Student: The target is DndE, a bacterial DNA sulfur modification protein. Its sequence is: MIVKQIRLSQKAKERLSRLKSRTGINNWNVLCRWALCYSLKQGTIPANIEFGEESNLEMSWYTFTGENSEIYDSLMIAWCKKMGLETDSKTLAKYFRLNLERGISYLAGTKFITNIDDLLQLVMEG

The starting binder is a nanobody, with residues numbered sequentially rather than by an antibody scheme: EVQLVESGGGVVQPGGSLRLSCAASGFSIKYLPMSWVRQAPGKGPEWVSSIDPNGDKTLYADSVKGRFTISRDNSKNTLYLQMNSLRPEDTALYYCARDFEDDDLEELLVSSQGTLVTVSS

Where does it sit?

Tutor: Across several helices and loops of the target. The loop holding Thr110, Lys111 and Phe112 is joined by helical residues such as Tyr106, Gly109, Asp118 and Leu122, and by a basic patch at Arg15 and Arg18. All structures and binding outcomes here are predictions, with no measurements behind them.

Student: What does the binder mutant p.Pro53Leu/p.Asp99Ser do?

Tutor: Pro53 rests against target Leu122, while Asp99 hydrogen-bonds to target Thr110 and the Lys111 backbone and forms a salt bridge with that lysine. The pair is predicted to diminish binding greatly. No reliable pose emerges. Losing the charge may matter, but the two edits cannot be separated.

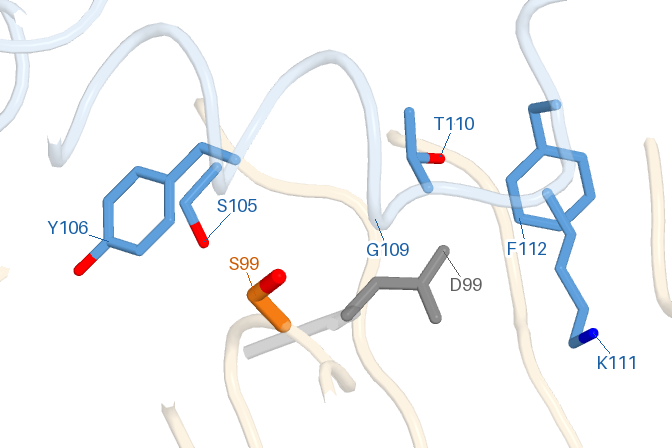
The p.Asp99Ser edit, with the old side chain gray, the new one orange, and target residues including Thr110 and Lys111 blue. The close-ups each come from a single predicted structure, whose polar contacts are dashed; the text counts only contacts that most of the models share.

Student: And p.Leu32Lys/p.Phe100Ser, also from the start?

Tutor: Leu32 lies against target Gln42 and Tyr106, and Phe100 grazes target Gly109 and Lys111. Predicted binding is sharply diminished. The complex cannot be modelled with confidence, so a cost for burying the new lysine is only a guess.

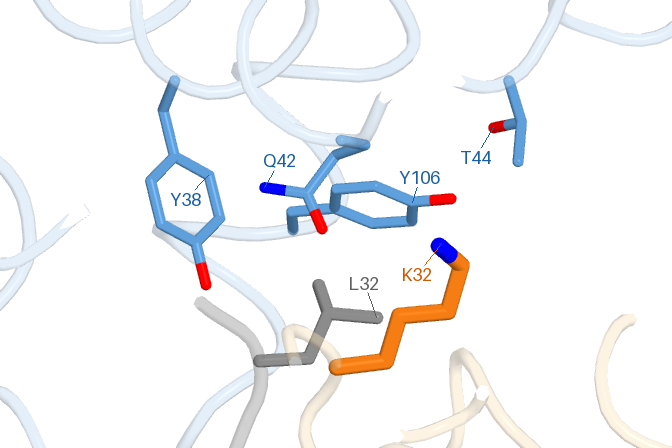
The p.Leu32Lys edit beside target Gln42 and Tyr106.

Student: How about p.Lys57Arg/p.Glu101Asp?

Tutor: Lys57 touches target Phe112, pairs with Asp118 and hydrogen-bonds to Gln121. Glu101 forms salt bridges with target Arg15 and Arg18 and touches Gly109. These edits are predicted to boost binding, and both enter the running best. Arg57 keeps the target's Phe112 and Asp118, trading Gln121 for a hydrogen bond to the Phe112 backbone. Asp101 keeps the target Arg18 bridge and gains a backbone-to-backbone bond with Gly109. Arginine's extra donors and aspartate's shorter reach may give a closer fit, though neither edit is isolated.

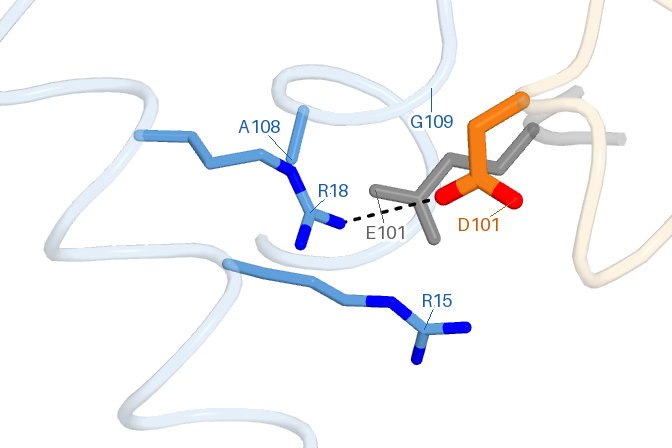
The p.Glu101Asp edit with target Arg15, Arg18 and Gly109.

Student: What happens with p.Phe27Asn/p.Asp103Glu?

Tutor: Phe27 leans on target Thr44, and Asp103 has no stable partner in the running best. Predicted binding gets a boost, so both edits carry forward. Asn27 still meets target Thr44, Glu103 forms a salt bridge with target Arg18 despite the like charge of Glu14 nearby, and binder Pro33 gains contact with target Thr110. The longer acid may reach the basic patch more easily, but either edit could be responsible.

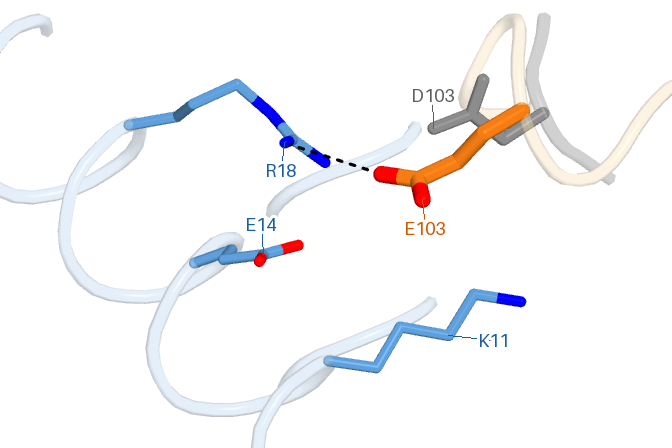
The p.Asp103Glu edit near target Lys11, Glu14 and Arg18.

Student: And p.Leu32Thr/p.Pro33Trp?

Tutor: Leu32 contacts target Gln42 and Tyr106, while Pro33 nestles among target Thr110, Phe112 and Leu122. This mutant is predicted to diminish binding severely, and it has no dependable pose. Tryptophan may be too large for the proline's space, and threonine offers less nonpolar surface than leucine.

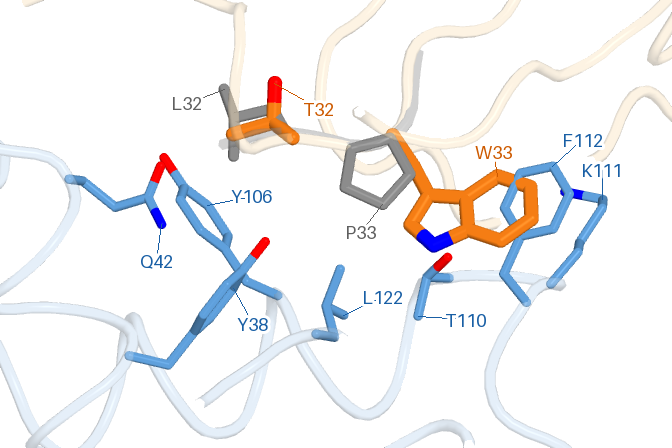
The p.Leu32Thr/p.Pro33Trp mutant laid onto the earlier design's pose, with target Tyr106, Phe112 and Leu122.

Student: What of p.Tyr31Phe/p.Leu32Gly?

Tutor: Tyr31 makes a backbone hydrogen bond to target Tyr38 and touches Lys41 and Gln42; Leu32 covers target Gln42 and Tyr106. Binding is predicted to be greatly diminished, with the binder's placement uncertain. Phenylalanine keeps the ring whereas glycine removes a whole side chain, making glycine the likelier, but unproven, cause.

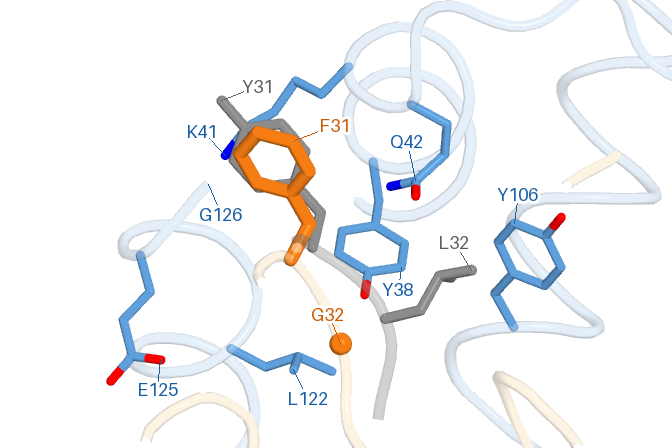
The p.Tyr31Phe/p.Leu32Gly edits with target Tyr38, Lys41, Gln42 and Tyr106.

Student: How does p.Asp52Ser/p.Asp101Pro fare?

Tutor: Asp52 touches target Phe112, and in the running best Asp101 pairs with both target Arg15 and Arg18. The edits are predicted to diminish binding steeply. Ser52 keeps its contact, but Pro101 only brushes the target. Binder Asp99 also loses its bridge to target Lys111, and binder Pro33 leaves target Thr110 and Leu122. Proline removes a charge and may distort the loop.

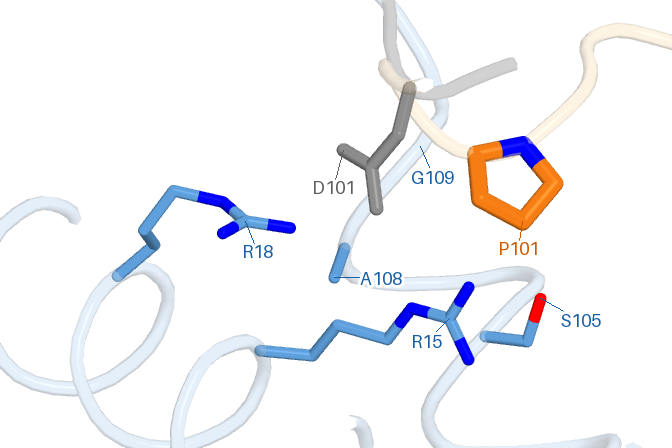
The p.Asp101Pro edit with target Arg15, Arg18, Ser105 and Gly109.

Student: And the pairing p.Asn54Ser/p.Asp101Pro?

Tutor: Asn54 skims target Gln121 and Glu125, while Asp101 holds the two arginines. Again, predicted binding is greatly diminished. Ser54 makes a backbone hydrogen bond to target Glu125, Pro101 rests on target Gly109, and binder Asp102 replaces Asp99 in the bridge to target Lys111. Both proline mutants lose the same salt bridges, which suggests the shared edit is the cause.

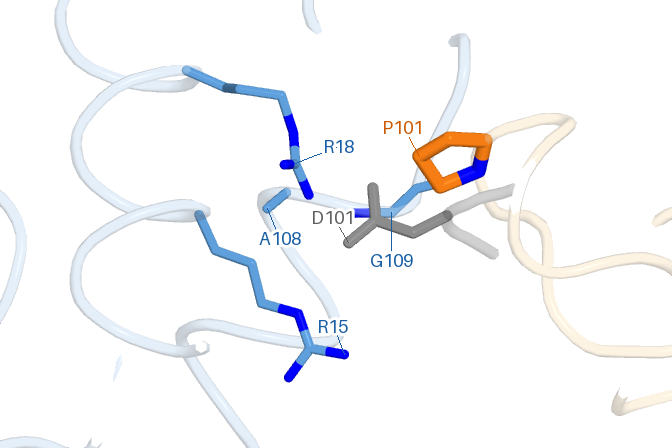
The p.Asp101Pro edit beside target Arg15, Arg18, Ala108 and Gly109.

Student: What does p.Phe100Gly do alone?

Tutor: Phe100 now shares a backbone-to-backbone hydrogen bond with target Gly109. Removing its side chain is predicted to boost binding, and the edit joins the running best. The Gly100 backbone bonds to target Lys111 instead, while binder Pro33 loses target Thr110. The ring apparently adds little, and glycine's flexibility may help the loop settle.

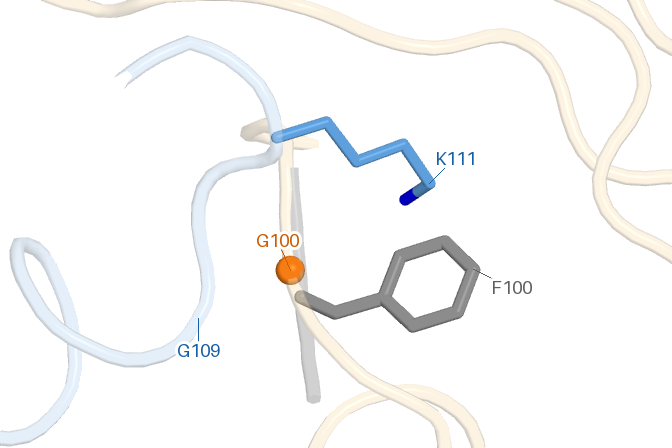
The p.Phe100Gly edit with target Gly109 and Lys111.

Student: How about p.Ile51Trp/p.Leu59Val?

Tutor: Ile51 hardly reaches target Phe112, whereas Leu59 lies against target Lys111 and Phe112. Together the edits are predicted to diminish binding heavily, leaving no trustworthy pose. Valine may fall short of the target loop, or tryptophan may crowd the nanobody's interior.

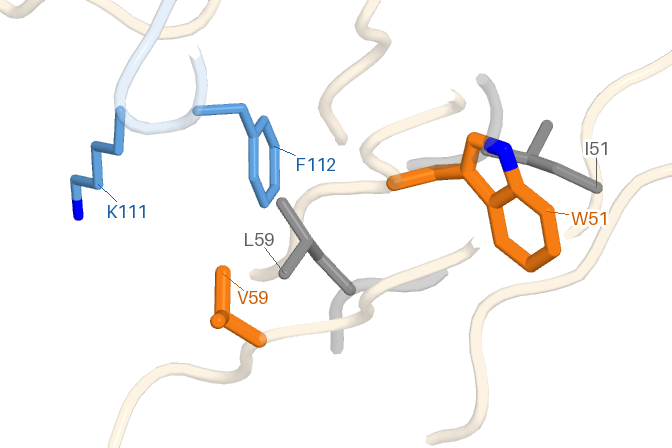
The p.Ile51Trp/p.Leu59Val edits near target Lys111 and Phe112.

Student: And p.Ile51Leu?

Tutor: Ile51 has just that glancing contact with target Phe112. The swap is predicted to diminish binding greatly, and no reliable pose results. The contacts do not explain this. Perhaps isoleucine's beta-branched shape, absent from both leucine and tryptophan, supports the strand that presents its neighbours.

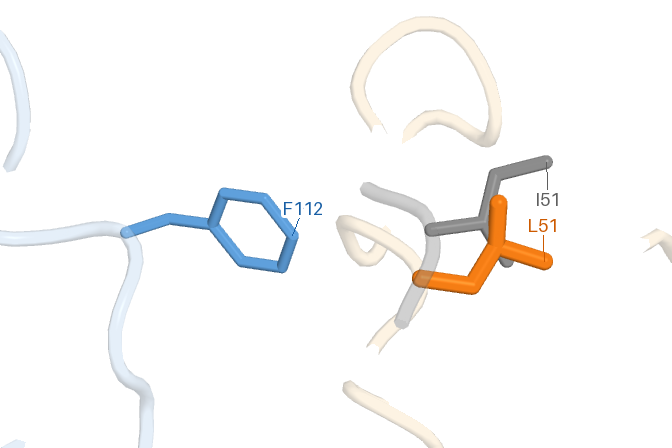
The p.Ile51Leu edit near target Phe112.

Student: What about p.Pro33Ile/p.Asp101Ser?

Tutor: Pro33 sits against target Phe112 and Leu122; Asp101 pairs with target Arg18 and bonds to the Gly109 backbone. Predicted binding is sharply diminished, and the new contacts are uncertain. A poorer fit from isoleucine, the missing charge, or both could account for it.

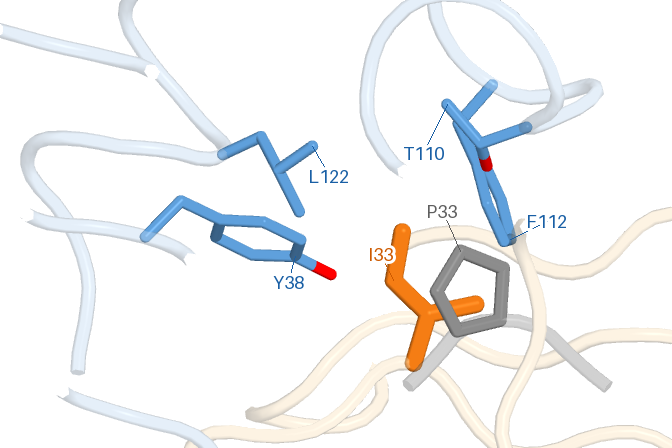
The p.Pro33Ile edit among target Tyr38, Thr110, Phe112 and Leu122.

Student: What follows from p.Arg57Leu?

Tutor: Arg57 lies on target Phe112, hydrogen-bonds to its backbone and forms a salt bridge with target Asp118. Leucine is predicted to diminish binding by a wide margin. It retains the packing but neither polar interaction, so nonpolar contact alone seems insufficient here.

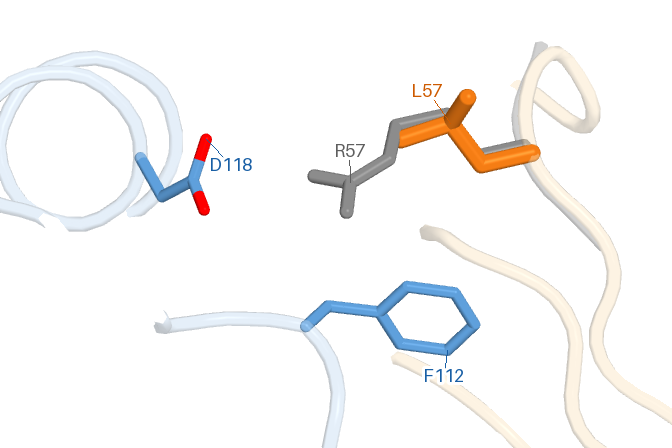
The p.Arg57Leu edit with target Phe112 and Asp118.

Student: And p.Asp99Thr?

Tutor: Asp99 engages target Thr110 and Lys111 through packing, hydrogen bonds and the lysine salt bridge. This edit is predicted to diminish binding strongly. Thr99 turns to target Gly109, bonding to its backbone, and binder Arg57 and Gly100 lose their bonds to target Phe112 and Lys111. New contacts, including a bridge from binder Glu107 to target Lys11, do not compensate. The carboxylate probably anchors the binder on this target loop.

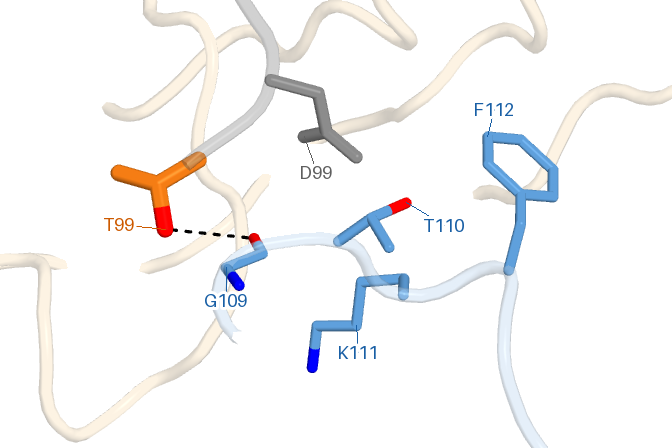
The p.Asp99Thr edit with target Gly109, Thr110 and Lys111.

Student: How does p.Pro53Leu/p.Asp99Glu compare?

Tutor: Pro53 touches target Leu122, and Asp99 has the network just described. Binding is predicted to be greatly diminished. Yet Glu99 keeps that network and adds target Phe112, while Leu53 touches target Leu122 and Glu125, so the contacts offer no explanation. Strain from the longer acid or loss of proline's rigidity is possible.

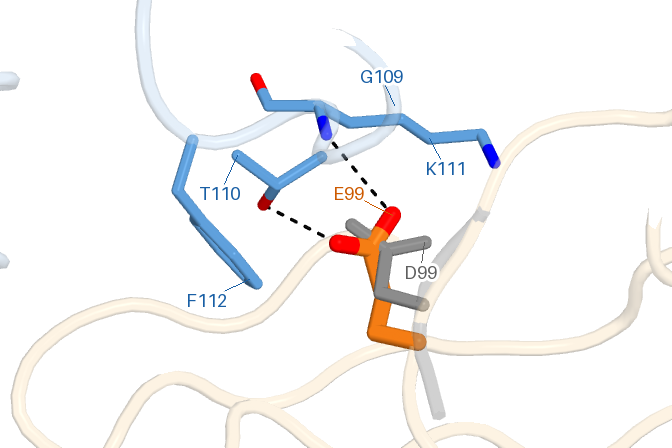
The p.Asp99Glu edit with target Thr110, Lys111 and Phe112.

Student: What does p.Ser50Met do?

Tutor: Ser50 sits against target Phe112. Methionine is predicted to diminish binding severely, and no convincing complex emerges. Although methionine often suits aromatic neighbours, there is probably too little room for it here.

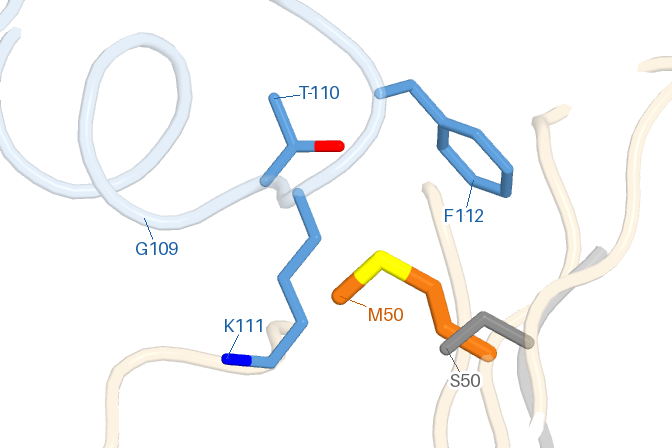
The p.Ser50Met edit beside target Thr110, Lys111 and Phe112.

Student: And p.Leu32Arg/p.Arg98His?

Tutor: Both old residues touch target Tyr106, and Leu32 also meets target Gln42. The mutant is predicted to diminish binding greatly. Arg32 keeps both contacts and hydrogen-bonds to the tyrosine, but His98 has no lasting partner. Binder Gly100 and Asp101 lose their bonds to target Lys111 and Gly109, suggesting that one edit or both displace their loop.

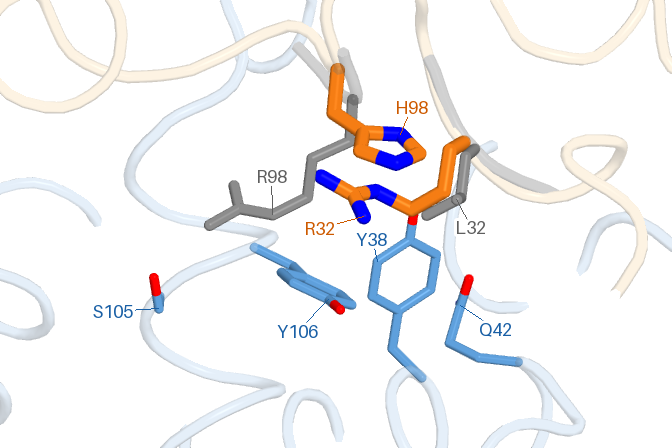
The p.Leu32Arg/p.Arg98His edits with target Gln42 and Tyr106.

Student: Which design ranks highest overall?

Tutor: The one carrying p.Phe27Asn/p.Lys57Arg/p.Phe100Gly/p.Glu101Asp/p.Asp103Glu. Together these edits are predicted to boost binding greatly over the start, with a confidently modelled interface. Its sequence is: EVQLVESGGGVVQPGGSLRLSCAASGNSIKYLPMSWVRQAPGKGPEWVSSIDPNGDRTLYADSVKGRFTISRDNSKNTLYLQMNSLRPEDTALYYCARDGDDEDLEELLVSSQGTLVTVSS

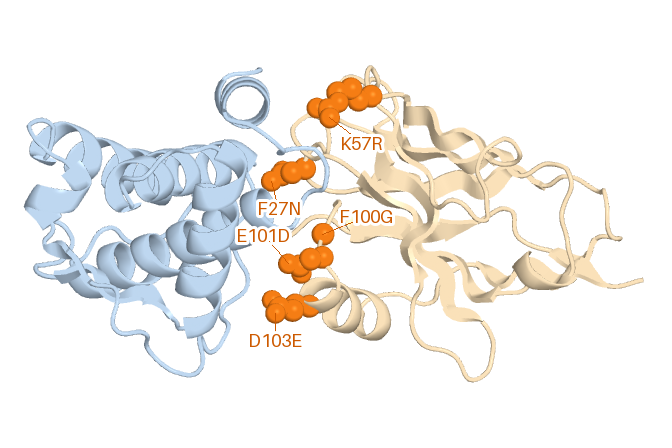
The whole final complex, with the target pale blue, the binder pale orange and side chains that differ from the start as orange spheres.

Student: So what does this target want from a binder?

Tutor: The predictions favor a close polar grip on the target stretch from Gly109 to Phe112. Single edits give the clearest evidence. Binder position 99 favors aspartate, facing target Thr110 and Lys111. Position 57 favors a long cation, arginine in the best design, reaching target Asp118 and the Phe112 backbone. Glycine is preferred to phenylalanine at 100, small serine to methionine at 50, and isoleucine to leucine at 51.

The remaining evidence comes from paired edits and contacts, so it is less certain. It favors compact nonpolar residues, binder Leu32, Pro33, Pro53 and Leu59, against target Tyr106, Phe112 and Leu122, with binder Arg98 also on the tyrosine. Acids suit the basic patch, where binder Asp101 meets target Arg18, and binder Glu103 and Asp104 end up paired with target Arg15.

The predictions argue against adding bulk at binder positions 33 and 50, replacing Leu32, or removing the charge at 57, 99 or 101. Even a conservative swap, or a mutant that keeps its contacts, can greatly diminish predicted binding.